# A minibinder against bacteriohemerythrin

Target, bacteriohemerythrin: MQWTEEQYGTTVPKFDEEHKNLFRFVNQLHRSIVESKDRSIVKHNLDALVSYVVEHFRSEEEMMQSKGFEGYEAHKRSHDKFVETCANLQEQFAAGQDNITLETMQYIKNWLDSHIPNTDRQYGPFLAGG

Starting minibinder, 67 residues: QNKLSKLEKLEIKMRKLLAKMSKKYFNAFLAKEKGDYKGEKELFKEADKMDEEFEKMEKMREELKNQ

Backbone model:
């Protein structure tokens, strides 16, 4: 995944930078799935991506809530569902289900590719404005 | 024989670099979690350079496979 202002810009510089970092984690996970024979490296990169996602979502939710953004509750529900799905996939991988690693990466890519331009952008005019 | 050994050596180097990159990305997250945003940015820049090096190795591997 490569970040572009045209597709993913939210007009909130902090979150634009965090989205770029998320894409780095997604790309690293993908590479580890394709290139590594060591399950511990794949697990490490998956866990790192999910950890960054959780921290990023916390930052977005705090700002949305503190500013009284009307879309906060729907946005948080979307975040919570994604985190829950990622946790289930992490558990399946830890249990030895290696076949889910590419599916997990594709799910994460597709979710972010839809969520950022269609959902995160909704907060931009509100959070960037004074 | 020699081609296979060269491919094996290259793939070992690629996997070692991949492990180093993975540590850099995670350490960047740890820096962010501690509030060290300058450190986070520097670690991601270092990881980007390793990513470029890895891409060069991928091209070398494709060339060796096509011999």
């Amino acid at each position: 995944m490569q970040w572009t202002e045209e597709q993913y810009g939210t007009t909130v510089p902090k979150f634009d930078e965090e989205h770029k970092n998320l894409f780095r984690f997604v790309n690293q996970l993908h590479r580890s799935i394709v290139e590594s024979k060591d399950r511990s490296i794949v697990k490490h990169n998956l866990d790192a991506l999910v950890s960054y996602v959780v921290e990023h979502f916390r930052s977005e939710e705090e700002m949305m809530q503190s500013k009284g953004f009307e879309g906060y509750e729907a946005h948080k529900r979307s975040h919570d569902k994604f985190v829950e799905t990622c946790a289930n996939l992490q558990e399946q991988f830890a249990a030895g289900q290696d076949n889910i690693t590419l599916e997990t990466m594709q799910y994460i890519k597709n979710w972010l590719d839809s969520h950022i331009p269609n959902t995160d952008r909704q907060y931009g005019p509100f959070l960037a404005g004074g | 024989q020699n081609k296979l050994s060269k491919l094996e050596k290259l793939e070992i180097k690629m996997r070692k670099l991949l492990a180093k990159m993975s540590k850099k990305y995670f350490n960047a997250f740890l820096a962010k979690e501690k509030g060290d945003y300058k450190g986070e940015k520097e670690l991601f820049k270092e990881a980007d350079k390793m990513d470029e090096e890895f891409e060069k190795m991928e091209k070398m591997r494709e060339e060796l496979k096509n011999q």

The site was a largely helical face of the target. Target Phe25, Ala48 and Tyr52 offered nonpolar surface, with Gln28, His44 and Asn45 as polar neighbors and Glu18, Arg24, Arg31 and Glu35 supplying charge. The binder covered it with two helices. All structures were computed, so every effect on binding described here is a prediction and not a measurement.

Each trial introduced mutations into the template, meaning the best design up to that point, and was compared with it. Mutations always refer to binder residues.

## The aromatic patch and the surroundings of target Gln28

In trial 1, the predicted verdict on p.Phe29Leu, p.Glu40Gln and p.Phe44Tyr was reduced binding. On helix 1, Leu29 kept target Tyr52 but exchanged Ser51 for Phe25 and Ala48. On helix 2, Gln40 lost the hydrogen bonds that glutamate had made to target Asn21 and Tyr52. Binder Phe44 had rested against target Asn21, Arg24 and Phe25, whereas tyrosine only grazed the surface. Either helix 2 loss could have mattered, but neither was isolated.

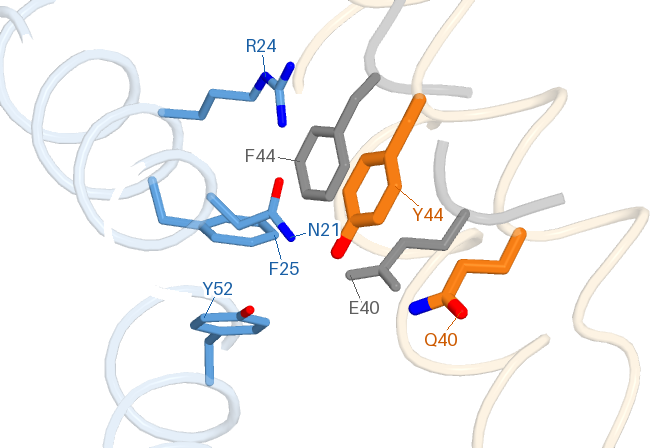
Binder p.Phe44Tyr and p.Glu40Gln near target Asn21, Arg24, Phe25 and Tyr52, with old side chains gray, new ones orange and target residues blue. Only one of the repeated predictions is pictured each time, with dashes for its possible hydrogen bonds; the text follows the consensus of the predictions, so the two can differ.

In trial 2, the binder with p.Met21Glu was predicted to bind more avidly than the template. Like methionine, this helix 1 glutamate lay against target Gln28, but it also formed a salt bridge with target Arg31. That charge pair probably outweighed the loss of hydrogen bonds from binder Leu18 and Glu40. This design became the template.

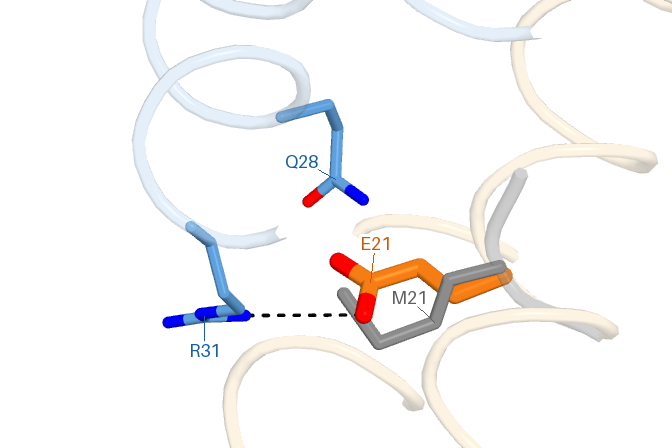
Binder p.Met21Glu beside target Gln28 and Arg31.

In trial 3, predicted affinity following p.Leu18Arg, p.Glu55Val and p.Glu58Asp decreased sharply. Binder Leu18 had nestled among target Arg31, Ser32 and Ile41. On helix 2, Glu55 had brushed target Arg31, and Glu58 had sat near the like-charged target Glu35. The variant could not be placed reliably, so its contacts were unknown. An arginine beside target Arg31 might have been repelled, though that remained conjecture.

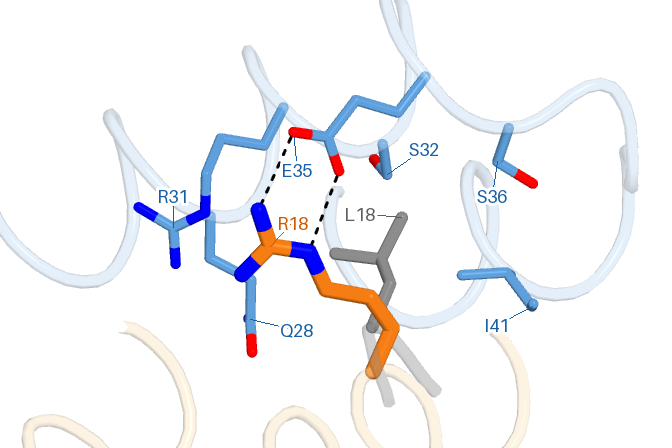
Binder p.Leu18Arg with target Gln28, Arg31, Ser32, Glu35, Ser36 and Ile41.

In trial 4, p.Tyr25Asn, engineered into the template, roughly preserved predicted binding. The helix 1 tyrosine had covered target Arg24, Phe25 and Gln28. Asparagine gave up Arg24, stayed against Phe25 and hydrogen-bonded to Gln28, so a polar contact apparently compensated for the smaller surface. The template kept tyrosine.

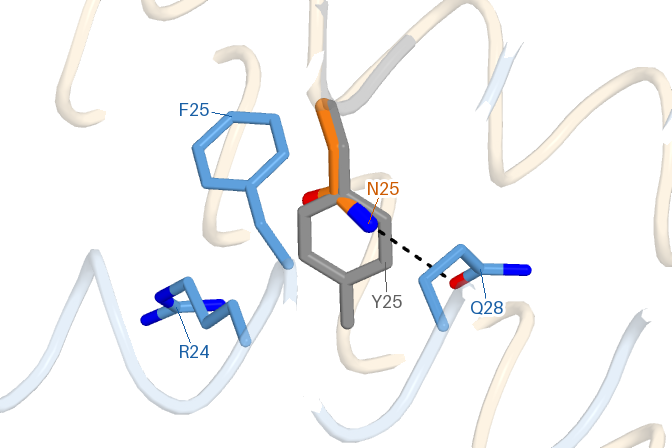
Binder p.Tyr25Asn facing target Arg24, Phe25 and Gln28.

In trial 5, with p.Ser22Tyr, the binder's modeled hold on the target loosened. Serine on helix 1 had hydrogen-bonded to target Gln28 and Asn45, with a backbone hydrogen bond to His44. Tyrosine replaced these with packing against target Ile41 and His44, while binder Phe26 lost target Ala48. The ring was probably too large to reproduce the close polar fit of serine.

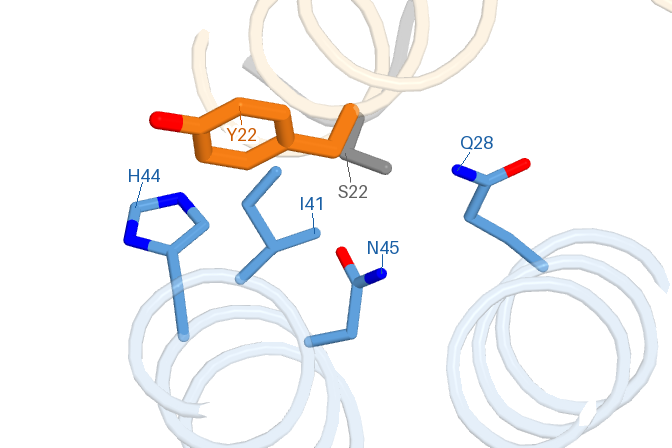
Binder p.Ser22Tyr among target Gln28, Ile41, His44 and Asn45.

## Along the binding face of helix 1

Trial 6 combined p.Glu21Ile, p.Phe26Leu and p.Lys32Leu, and came out far behind the template in the predictions. Ile21 still touched target Gln28 but could not form the salt bridge to Arg31. Leu26 kept target His44 and lost Ala48. Leu32 traded lysine's salt bridge with target Glu18 for contact with Tyr52. Together, the nonpolar replacements seemed a poor exchange for charge pairing.

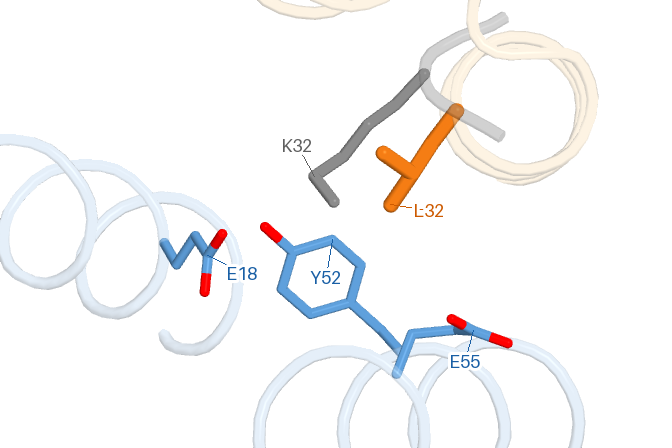
Binder p.Lys32Leu near target Glu18, Tyr52 and Glu55.

In trial 7, the computed verdict on p.Tyr25Gly, p.Phe29Tyr and p.Asp48Glu was greatly reduced binding. No dependable arrangement of the complex emerged. In the template, binder Tyr25 had covered target Arg24, Phe25 and Gln28, Phe29 had met target Ser51, Tyr52 and Glu55, and Asp48 on helix 2 had paired with target Arg24. Glycine removes the side chain and tends to destabilize helices, making it a plausible but unproven cause.

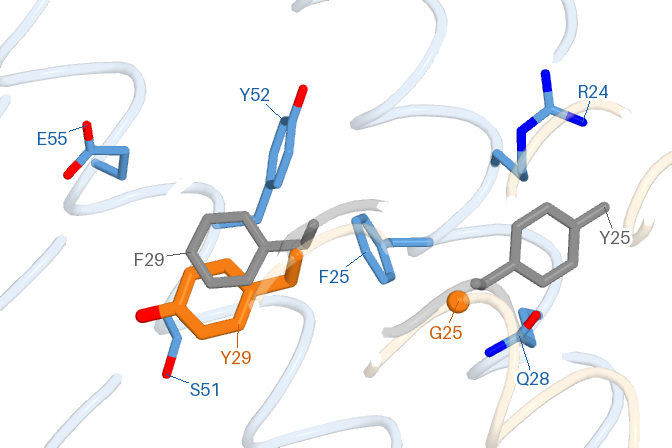
Binder p.Phe29Tyr and p.Tyr25Gly with target Arg24, Phe25, Gln28, Ser51, Tyr52 and Glu55.

In trial 8, the binder with p.Arg15Ile was expected to bind about as avidly as the template. Both side chains only skimmed target Glu35 and Ile41, suggesting that this helix 1 position was too peripheral for its charge to matter much. Arginine was retained.

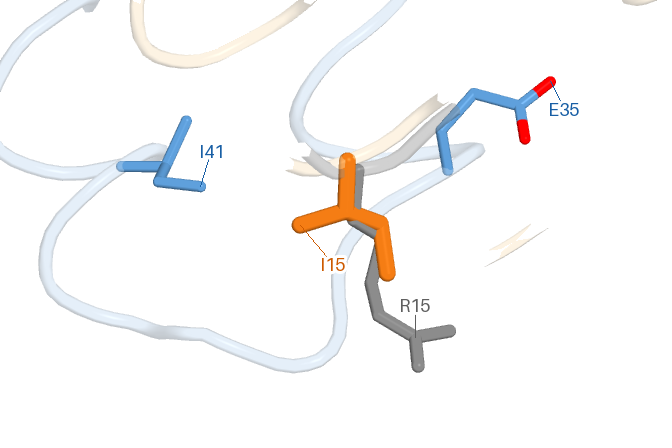
Binder p.Arg15Ile near target Glu35 and Ile41.

In trial 9, modeled affinity following p.Leu18Met, p.Phe29Trp and p.Phe44Asn fell steeply. Met18 kept leucine's partners and added target Glu35, and Trp29 met the same residues as phenylalanine. Asn44, however, abandoned target Asn21 and Phe25 and hardly reached Arg24. Binder Tyr25 also lost target Phe25. Uncovering that target ring was a likely cost, although the mutations were not separated.

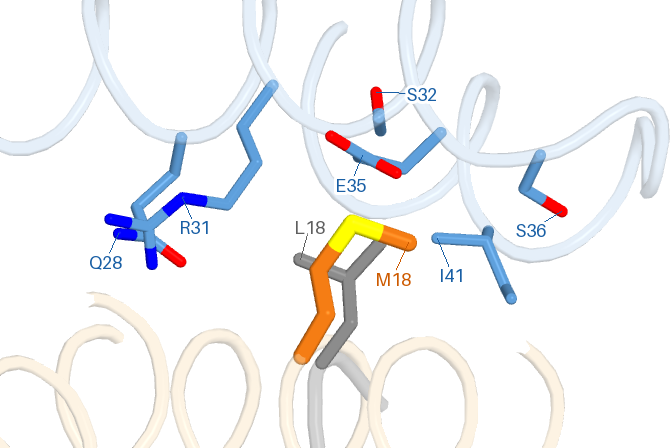
Binder p.Leu18Met with target Gln28, Arg31, Ser32, Glu35, Ser36 and Ile41.

In trial 10, introducing p.Leu18Val, p.Ala19Asn and p.Asp48Tyr greatly loosened predicted binding. The shorter Val18 lost target Ile41 and touched Glu35 instead. Asn19 kept alanine's contact with target Ile41 and added a hydrogen bond to Ser36. Tyr48 hydrogen-bonded to target Arg24 in place of aspartate's salt bridge. Further along, binder Phe29 slipped off target Tyr52 and Glu55. The new hydrogen bonds apparently did not repay these losses.

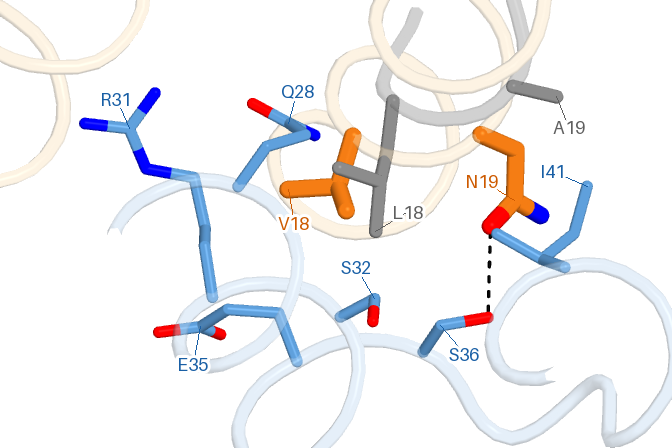
Binder p.Leu18Val and p.Ala19Asn with target Gln28, Arg31, Ser32, Glu35, Ser36 and Ile41.

In trial 11, with p.Phe26Tyr, the computed hold on the target was essentially unchanged. Either ring lay against target His44 and Ala48, so the hydroxyl seemed to be accommodated without adding anything. Phenylalanine stayed in the template.

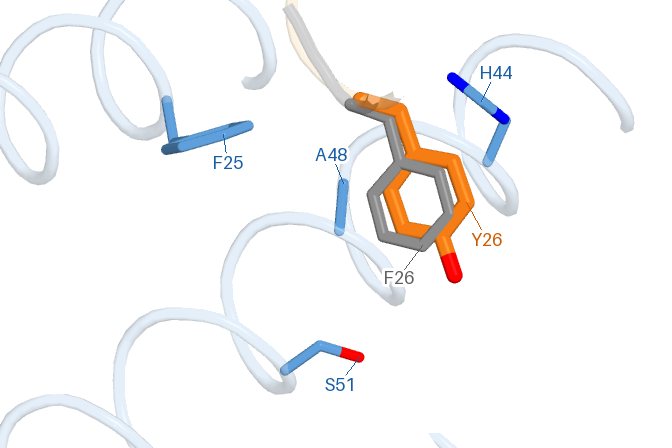
Binder p.Phe26Tyr near target Phe25, His44, Ala48 and Ser51.

Trial 12 examined p.Ser22Asp, which was predicted to come out far behind the template. Aspartate touched and hydrogen-bonded to target His44, but serine's bonds to target Gln28 and Asn45 disappeared. Binder Phe26 again lost target Ala48. As with tyrosine, a larger side chain seemed to disturb the fit, and confining a charge there may have added to the penalty.

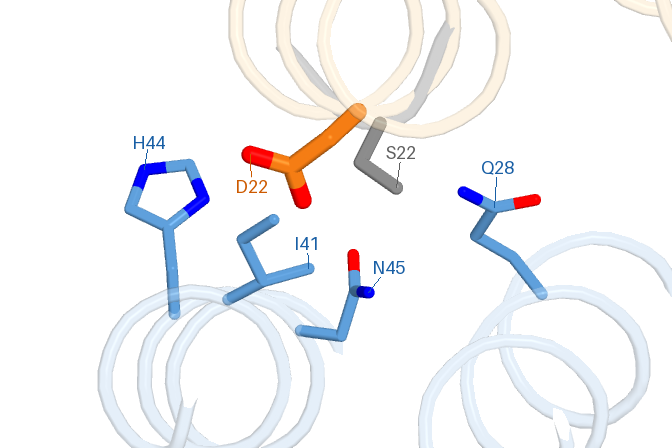
Binder p.Ser22Asp among target Gln28, Ile41, His44 and Asn45.

## Around target Glu18 and Tyr52

In trial 13, the modeled verdict on p.Lys32Asn was much weaker binding. Lysine had reached from helix 1 to form a salt bridge with target Glu18. The short, neutral asparagine made only glancing contact with target Tyr52. As a lone mutation, this pointed to a need for length and positive charge at position 32.

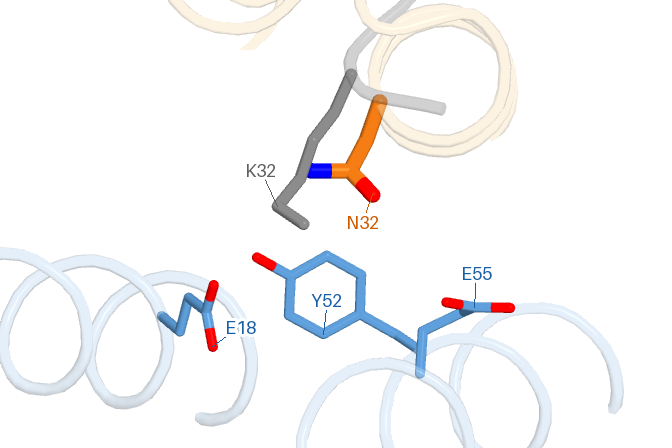
Binder p.Lys32Asn near target Glu18, Tyr52 and Glu55.

In trial 14, the binder with p.Glu21Met, p.Lys32Gln and p.Glu55Asp was predicted to bind far less avidly than the template. Met21 touched target Gln28 and Arg31 without glutamate's charge pairing, and Gln32 settled against target Tyr52 in place of the salt bridge to Glu18. Asp55 gained a salt bridge to target Arg31, but this apparently could not make up for the others.

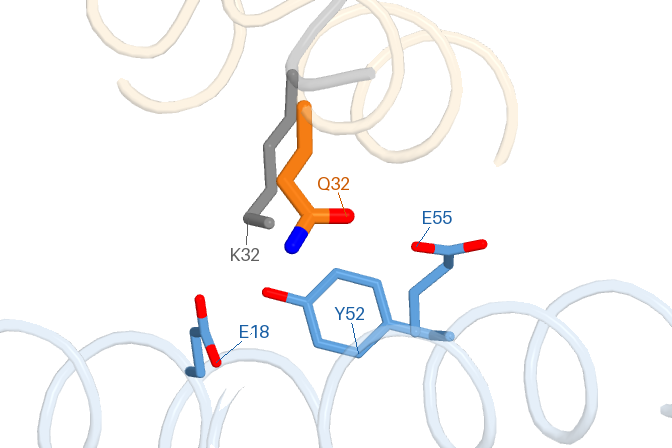
Binder p.Lys32Gln near target Glu18, Tyr52 and Glu55.

In trial 15, expected affinity following p.Glu40Lys dropped greatly, and the variant had no trustworthy placement on the target. Binder Glu40 had been only marginally in contact with target Asn21 and Tyr52, so the contacts did not explain the size of the loss. Charge reversal may have upset the local electrostatics or the binder's own structure.

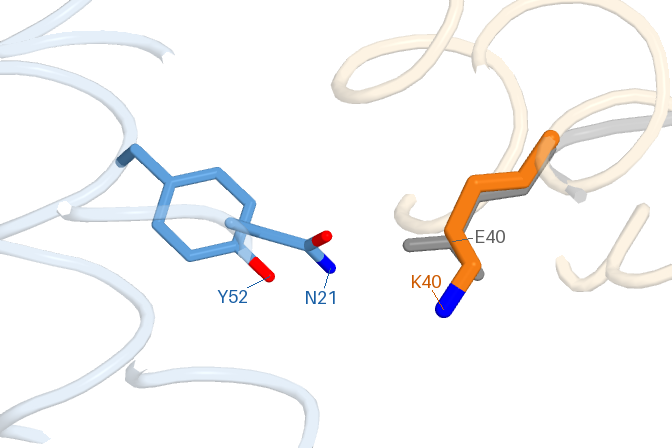
Binder p.Glu40Lys near target Asn21 and Tyr52, with the variant superimposed on the template's pose.

## The span from target Phe25 to Glu35

In trial 16, p.Phe44Val, p.Phe54Val and p.Arg61Ala, built into helix 2, severely loosened predicted binding. The variant's position on the target was left uncertain. Binder Phe44 had covered target Asn21, Arg24 and Phe25, Phe54 had leaned on target Arg31 and Glu35, and Arg61 had formed a salt bridge with that glutamate. Shortening them together probably removed too much of this helix's binding surface.

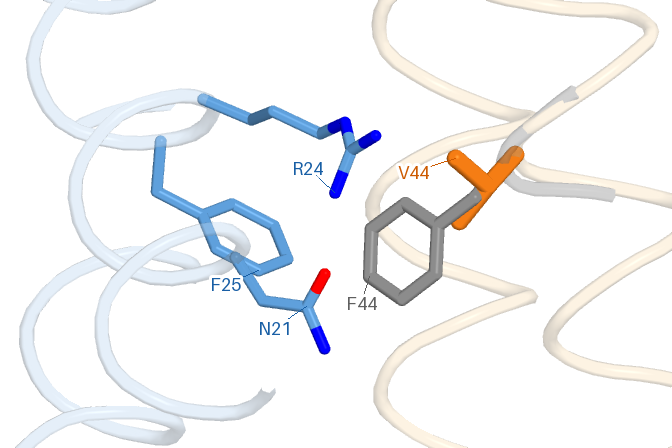
Binder p.Phe44Val near target Asn21, Arg24 and Phe25, with the variant superimposed on the template's pose.

In trial 17, with p.Phe29Met, p.Asp51Val and p.Glu55Tyr, the predicted hold on the target tightened. The flexible Met29 kept target Ser51 and Tyr52 and exchanged Glu55 for Phe25. Val51 replaced a salt bridge to target Arg31 with packing. Tyr55 lay against that arginine and hydrogen-bonded to it, where glutamate had scarcely reached. Binder Glu21 and Glu40 also gained hydrogen bonds, to target Gln28 and Tyr52 respectively. With Glu21 still supplying a countercharge, enclosing Arg31 may have been more useful than offering it further acids. No mutation could be credited alone, and all three entered the template.

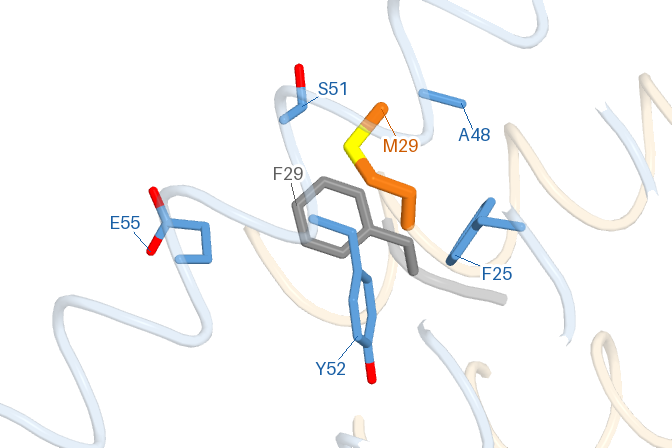
Binder p.Phe29Met with target Phe25, Ala48, Ser51, Tyr52 and Glu55.

Trial 18 examined p.Met14Lys, which was predicted to come out behind the new template. Methionine on helix 1 had only brushed target Glu35. Lysine formed a salt bridge with it, but binder Arg61 lost its own, and binder Glu11 came close to the same target acid. The new pair therefore seemed to displace an existing one while bringing like charges together. The mutation was not kept.

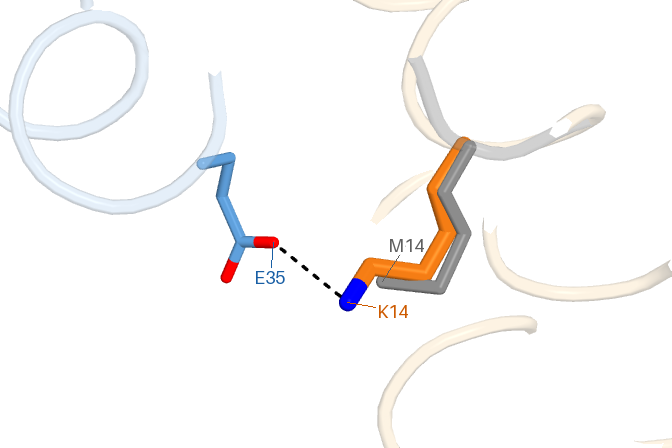
Binder p.Met14Lys beside target Glu35.

## The whole interface

The best design came from trial 17 and carried p.Met21Glu, p.Phe29Met, p.Asp51Val and p.Glu55Tyr. Its interface was modeled with confidence, and it was predicted to bind better than the starting design.

Final sequence: QNKLSKLEKLEIKMRKLLAKESKKYFNAMLAKEKGDYKGEKELFKEADKMVEEFYKMEKMREELKNQ

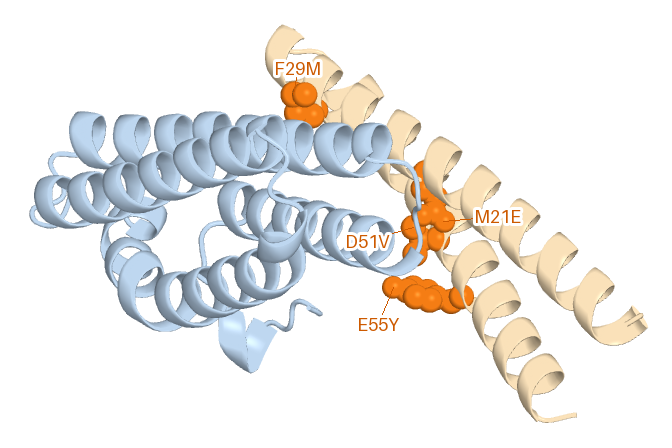
The final complex, with the target pale blue, the binder pale orange and side chains that differ from the start as orange spheres.

The predictions favored charges placed against specific partners: binder Glu21 at target Arg31, and the long, basic Lys32 at target Glu18. Binder Asp48 and Arg61 paired with target Arg24 and Glu35, although neither was mutated alone. Position 22 was best as a small hydroxyl residue, serine, bonding to target Gln28 and Asn45.

Around these polar anchors, the predictions favored nonpolar cover, supported mainly by combined mutations. Binder Met29 and Phe44 lay over target Phe25 and Tyr52, while Leu18, Val51, Phe54 and Tyr55 surrounded target Arg31. There was some freedom elsewhere, since position 26 accepted phenylalanine or tyrosine, position 25 tyrosine or asparagine, and position 15 arginine or isoleucine.

The models argued against bulk or negative charge at binder position 22, neutral residues at 32, lysine at 40, and a lysine at 14 competing for target Glu35. Every combination that replaced binder Leu18 or Phe44 also fared worse, which made both worth keeping.